Mutations at the interface of a nanobody and a phosphate-binding protein

The target was the phosphate ABC transporter substrate-binding protein from Undibacterium: MKALCHLILCLGFWGCCHAAQADLVVIANPQSGIEKLSKDEVINLYMGRNRKLASGMNAMPLDMTAANTEKAKFYALLVNKNLPEINSYWARLMFSGQGSPPMQVESADEVMDIVSSNKAAIGYIERKKLDKRVRMIYDPTQ

The starting nanobody, numbered sequentially along its chain, was: EVQLVESGGGVVQPGGSLRLSCVASRIGYTLSTVAWYRQTPGNQRDWLATITGSGQTLYADSVKGRFTVSRDNAKNTVYLQMNSLRPEDTALYYCRDSSYDYWGQGTLVTVSS

The two are predicted to dock like this:
């Protein structure tokens, strides 16, 4: 009885915690002058409420295509909305001429390439893809 | 299988201009989001510019103001106009269709006197 309960707890605890979690971070160019953004600052950039970085540069928030599973996870984490709700939001803004959605890229490798080469670019990637070419500026787990 | 084909490379003096072209090898394949990269020996490739299917453009800081990416949908061709070329622009230039990760073999640009 004790050994079975102990084994079940160990298996459930280790297997579920690591395999299921998406661990997304928001990144910027190391020379952008940005060290950290709050959750609200990230929301304002990605939802088109603020067009400028603190540096005064026009922000270039990068998004993923809908085929990328990280996109759905990112918006659920950031604004608690599914992709149809995000698409409806932008459809309304575009129809009324009030804004355009962030530029979409196809992969995390492209996000890394662009952010490392453009000081105005901001993107999101899995933490495991983070390297020294970019700076993590928002970590939703903290 | 689709391959991209770059052309327009060559030797040019500093301050000169070149226009690179990117096409698909397969009839009927429509280029999607296209990015330009360059690579020097012993180095990682550097991203330079992207143009989306809708015509949105983005540039690396190192080439902004000197390079212009454009597309001609009637010819299914993407261009990289390179102006004010410098010796450090000497590299092998690649185009990439980002939707399917298709690359070309590259076209060499040499900037020297």
């Amino acid at each position: 009885m004790k050994a079975l309960c102990h084994l079940i707890l160990c298996l459930g605890f280790w297997g579920c915690c690591h395999a299921a979690q998406a661990d997304l971070v928001v990144i910027a160019n190391p020379q952008s002058g940005i060290e950290k953004l709050s959750k609200d600052e990230v929301i304002n950039l990605y939802m088109g409420r603020n067009r400028k970085l603190a540096s005064g540069m026009n922000a270039m928030p990068l998004d993923m295509t809908a085929a990328n599973t990280e996109k759905a996870k990112f918006y659920a984490l950031l604004v608690n909305k599914n992709l149809p709700e995000i698409n409806s939001y932008w459809a309304r803004l575009m129809f009324s001429g009030q804004g355009s959605p962030p530029m979409q890229v196809e992969s995390a490798d492209e996000v890394m390439d662009i952010v490392s080469s453009n000081k105005a670019a901001i993107g999101y990637i899995e933490r495991k893809k983070l390297d020294k070419r970019v700076r993590m500026i928002y970590d939703p787990t903290q | 299988e689709v391959q991209l084909v770059e052309s327009g490379g060559g030797v040019v003096q500093p301050g000169g201009s070149l226009r690179l072209s990117c096409v698909a090898s397969r009839i009927g394949y429509t280029l999607s989001t296209v990015a330009w990269y360059r690579q020097t020996p012993g180095n990682q490739r550097d991203w330079l510019a992207t143009i989306t299917g809708s015509g949105q453009t983005l540039y690396a800081d190192s080439v902004k103001g000197r390079f212009t990416v454009s597309r001609d949908n009637a010819k299914n061709t993407v261009y990289l106009q390179m102006n004010s070329l410098r010796p450090e622009d000497t590299a092998l230039y690649y185009c990439r269709d980002s939707s399917y990760d298709y690359w070309g073999q590259g076209t060499l640009v040499t900037v020297s006197s």

All effects on binding were estimated from computed structures, and none was tested experimentally.

The first round introduced p.Thr52Asn into the binder's CDR2, where threonine had rested against target Met103. Predicted binding improved, and this design became the current lead. Asn52 only grazed Met103 and Gln104, but binder Thr33 gained a hydrogen bond to target Glu106, and binder Gln56 settled against Met103. The benefit may therefore have been partly indirect.

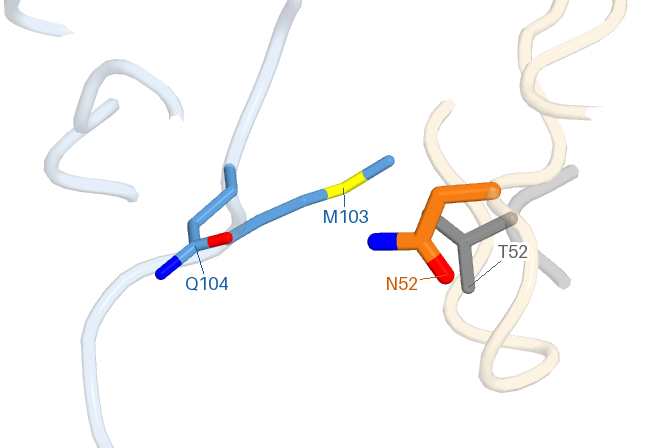
The p.Thr52Asn mutation, with the old side chain in gray, the new in orange, and target Met103 and Gln104 in blue. The close-ups each come from a single predicted structure, whose polar contacts are dashed; the description keeps to bonds found in a majority of the models.

Next, p.Gln56Phe replaced the CDR2 glutamine that now lay against target Met103. Modelled binding fell far below that of the current lead. The ring made only marginal contact with the methionine, suggesting that it fitted less well than the flexible glutamine.

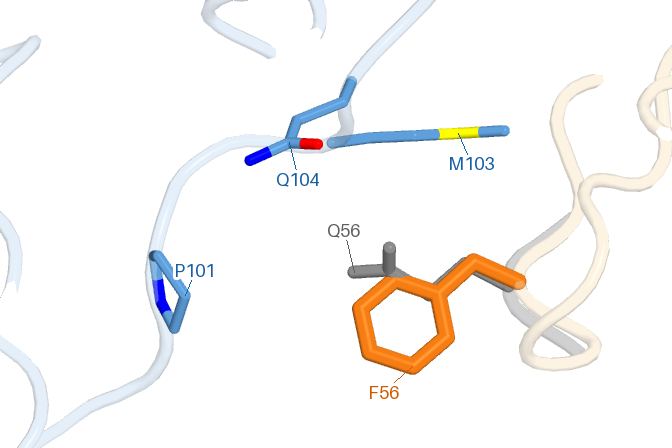
The p.Gln56Phe mutation beside target Pro101, Met103 and Gln104.

In CDR3, p.Ser98Lys replaced a serine that touched target Glu106 and Glu110 and hydrogen-bonded to the latter. The mutation severely compromised predicted affinity. Lysine touched both glutamates without forming that bond, and binder Arg96 lost its salt bridge to target Asp109. A complementary charge apparently could not replace a well-placed hydroxyl.

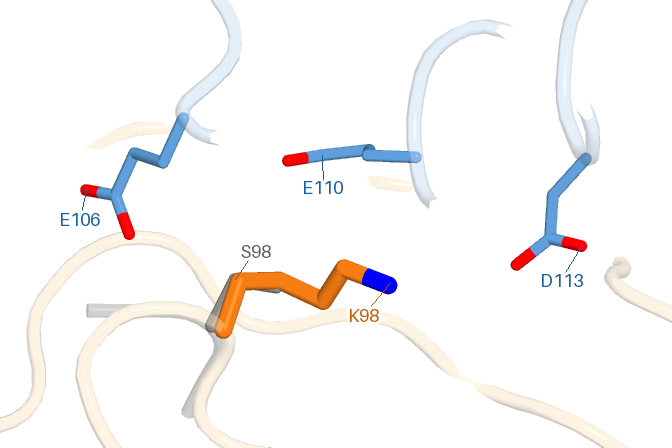
The p.Ser98Lys mutation with target Glu106, Glu110 and Asp113.

The p.Asn52Leu mutation altered the binder asparagine that brushed target Met103 and Gln104. Computed binding was greatly reduced. The complex could not be modelled with confidence, so no contacts were available to explain the loss.

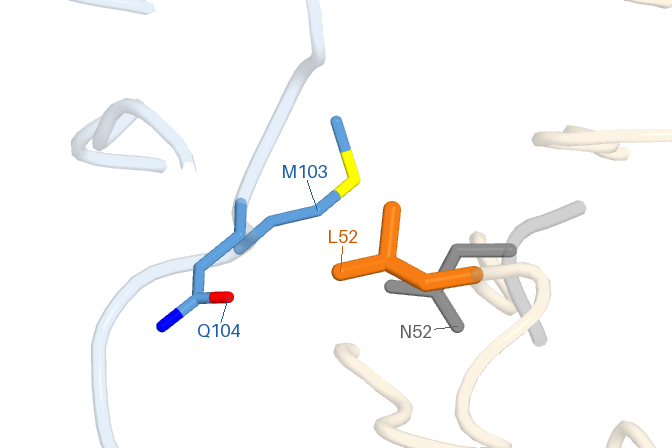
The p.Asn52Leu mutation near target Met103 and Gln104.

With p.Ser99Ala, CDR3 exchanged a serine that hydrogen-bonded to target Glu106 for alanine. Predicted binding rose above that of the current lead, and the mutation was retained. Alanine sat against the same glutamate. The hydrogen bond may have been worth little, since polar groups must shed water to pair.

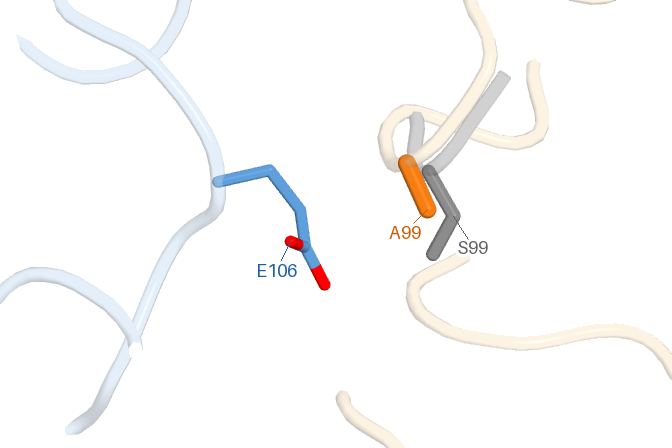
The p.Ser99Ala mutation beside target Glu106.

The following round tested p.Thr50Arg at a CDR2 position in contact with target Met103. The mutation lowered expected affinity. Arginine formed a salt bridge with target Glu110 and a hydrogen bond to the Gln104 backbone, while binder Ser98 lost its bond to Glu110 and Asn52 lost one it had by then formed to that backbone. The long side chain seemed to compete with its neighbours for partners.

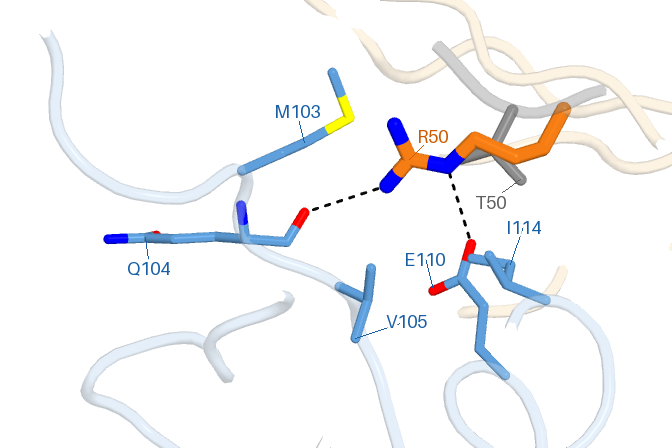
The p.Thr50Arg mutation with target Met103, Gln104 and Glu110.

Also in CDR2, p.Leu58Ile reshaped a side chain nestled against target Met60, Met103 and Ile114. Modelled binding improved, and the mutation joined Asn52 and Ala99 in the current lead. Isoleucine kept these contacts and also reached target Asn118. Branching closer to the backbone probably suited this hydrophobic patch, where strand and helix residues met.

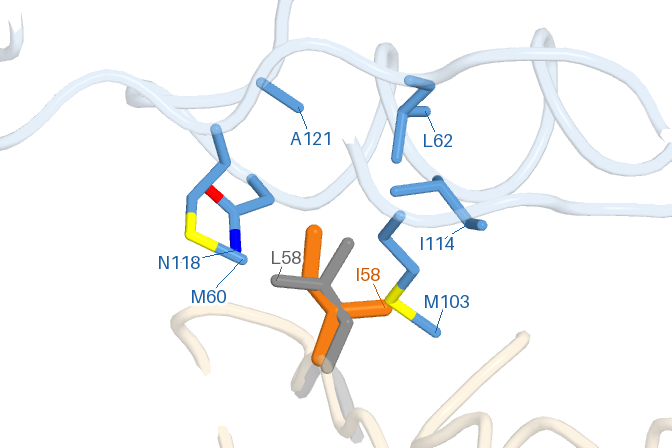
The p.Leu58Ile mutation among target Met60, Met103, Ile114 and Asn118.

The reversion p.Asn52Thr replaced a binder asparagine that now touched target Met103 and hydrogen-bonded to the Gln104 backbone. Predicted binding was down relative to the current lead. Threonine preserved only the Met103 contact, and binder Gln56 lost a hydrogen bond to the backbone of target Pro101. The amide thus appeared to help hold CDR2 along the target's main chain.

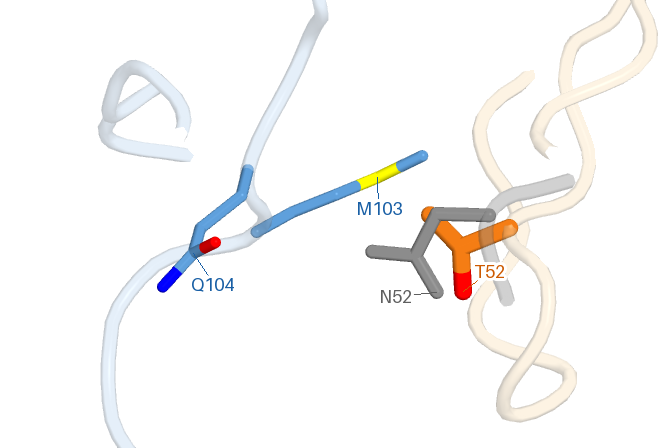
The p.Asn52Thr mutation beside target Met103 and Gln104.

In CDR1, p.Thr33Tyr replaced the threonine that lay against target Glu106 and hydrogen-bonded to it. The mutation sharply weakened computed affinity. Tyrosine contacted target Thr65 and Glu106 without the hydrogen bond, and binder Gln56 lost its bond to Pro101. Binder Thr50 gained a bond to target Glu110, but this apparently did not compensate.

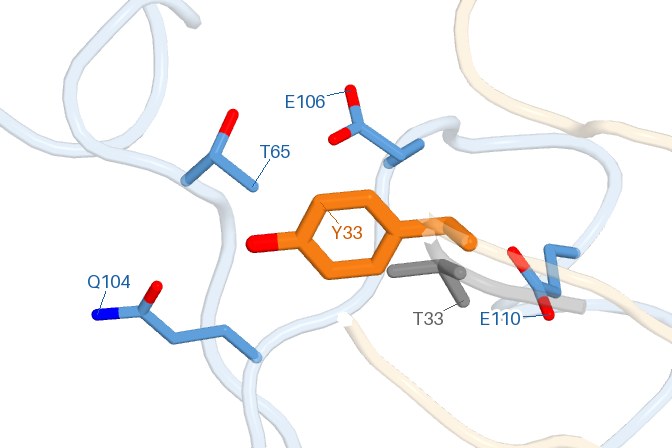
The p.Thr33Tyr mutation with target Thr65, Glu106 and Glu110.

The p.Ser98Asp mutation put a carboxylate in place of the binder hydroxyl that sat by target Glu106 and bonded to Glu110. Predicted binding was much reduced. Aspartate hydrogen-bonded to target Ser107 and the Glu106 backbone, and binder Thr50 bonded to Glu110, but the Arg96 salt bridge and the Ala99 contact disappeared from CDR3. Repulsion from the two nearby glutamates probably outweighed the new bonds.

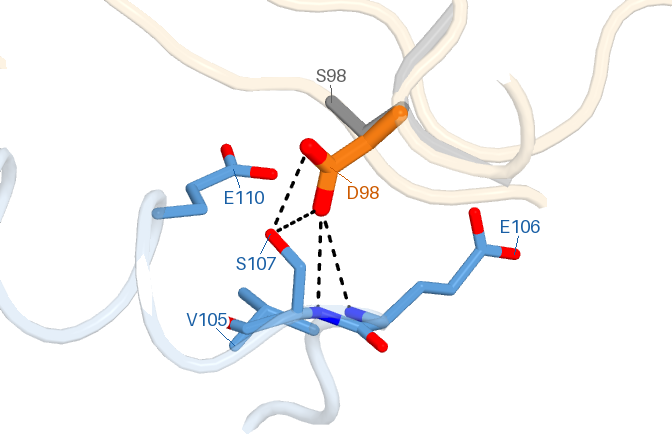
The p.Ser98Asp mutation near target Glu106, Ser107 and Glu110.

With p.Thr50Val, a methyl replaced the hydroxyl of the binder threonine adjoining target Met103. Modelled binding dropped below that of the current lead. Valine made only glancing contact with target Met103, Glu110 and Ile114. Together with the arginine result, this suggested a preference for a small polar residue.

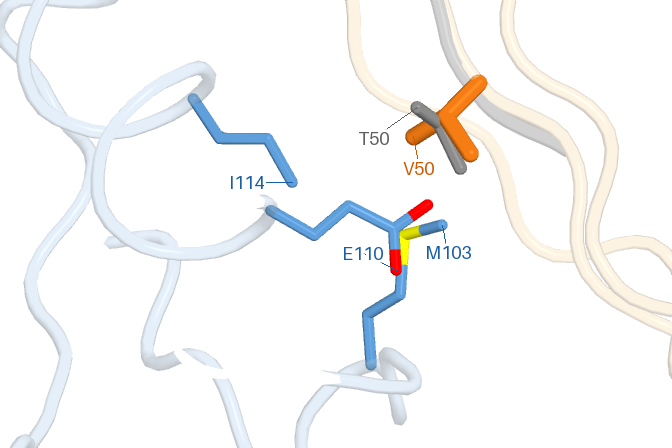
The p.Thr50Val mutation with target Met103, Glu110 and Ile114.

In CDR3, p.Arg96Gln neutralized the residue that formed a salt bridge with Asp109 on the target helix. The mutation diminished predicted affinity. Glutamine found no stable partner on the target, so the missing charge pair was the likely cause.

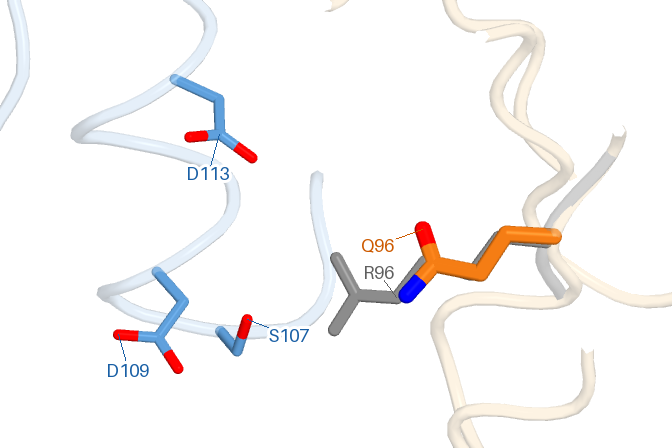
The p.Arg96Gln mutation near target Ser107, Asp109 and Asp113.

The p.Asn52Asp mutation placed a charge on the binder side chain that met target Met103 and the Gln104 backbone. Computed binding deteriorated greatly. The nanobody adopted a different pose, with Asp52 against target Met60. Aspartate lacks the amide's hydrogen-bond donor, which may have mattered, although the rearrangement made any single cause uncertain.

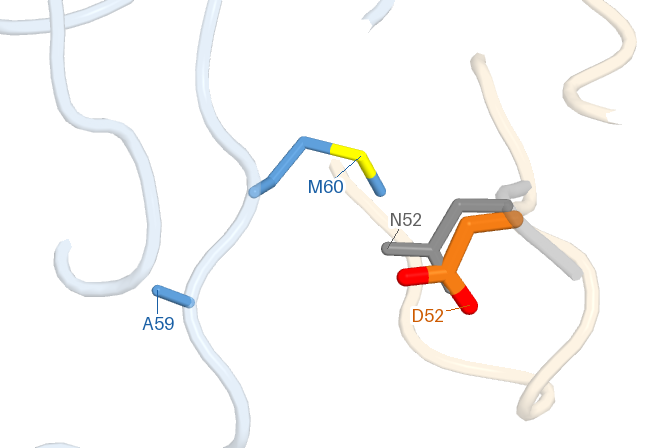
The p.Asn52Asp mutation near target Ala59 and Met60, with the old binder superimposed on the new pose.

Another round introduced p.Thr33Leu at the CDR1 position hydrogen-bonded to target Glu106. Predicted binding was lower than in the current lead. Leucine leaned on target Val105 and Glu106, and binder Ser98 gained packing against Glu110, but binder Tyr37 and Ala99 lost theirs against target Asp113 and Glu106, respectively. As with tyrosine, added bulk seemed a poor substitute for the hydrogen bond.

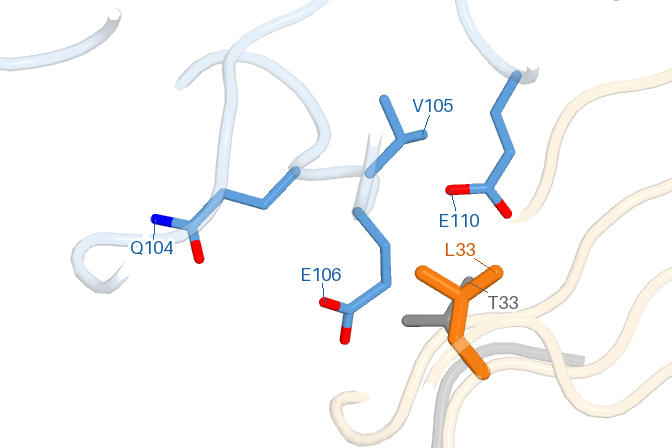
The p.Thr33Leu mutation beside target Val105, Glu106 and Glu110.

The p.Ser98Ile mutation substituted a hydrophobic side chain for the binder serine that touched target Glu106 and bonded to Glu110. It heavily compromised expected affinity. Isoleucine contacted both glutamates without a hydrogen bond, and binder Tyr37 lost its packing against target Asp113. Every replacement of Ser98 had removed its bond to Glu110, pointing to that interaction as important.

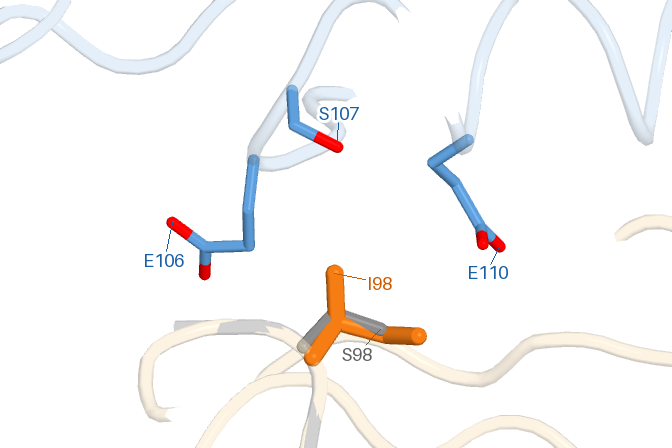
The p.Ser98Ile mutation with target Glu106, Ser107 and Glu110.

The best design carried p.Thr52Asn, p.Leu58Ile and p.Ser99Ala. Its interface was modelled with confidence, and it was predicted to bind far better than the starting nanobody. Its sequence was: EVQLVESGGGVVQPGGSLRLSCVASRIGYTLSTVAWYRQTPGNQRDWLATINGSGQTIYADSVKGRFTVSRDNAKNTVYLQMNSLRPEDTALYYCRDSAYDYWGQGTLVTVSS

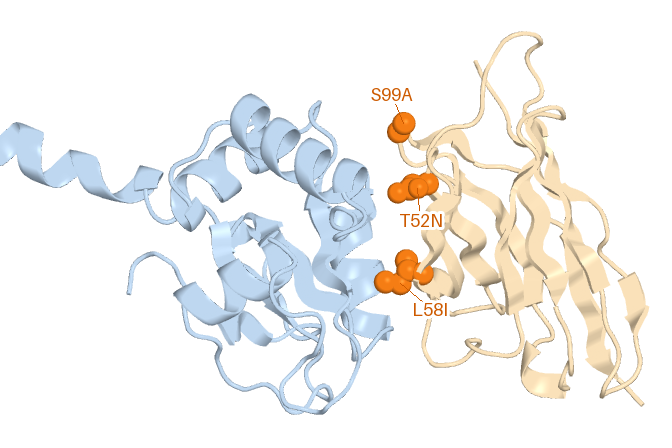
The final complex, with the target in pale blue, the binder in pale orange and the mutated side chains as orange spheres.

Overall, the predictions favored hydrophobic packing by binder Ile58 against target Met60, Met103 and Ile114, with a small polar residue at position 50 and neutral amides at 52 and 56 bonding to the target backbone. The target's acidic surface was best met by short hydroxyls at binder positions 33 and 98 for Glu106 and Glu110, arginine at 96 for Asp109, and alanine at 99. Binder Tyr37, Trp47, Tyr59 and Asp61 engaged the target helix and loop from Asp113 to Lys119, but were never varied. The predictions argued against bulky replacements at 33, 50, 56 and 98, aspartate at 52 or 98, and added positive charges that displaced existing hydrogen bonds.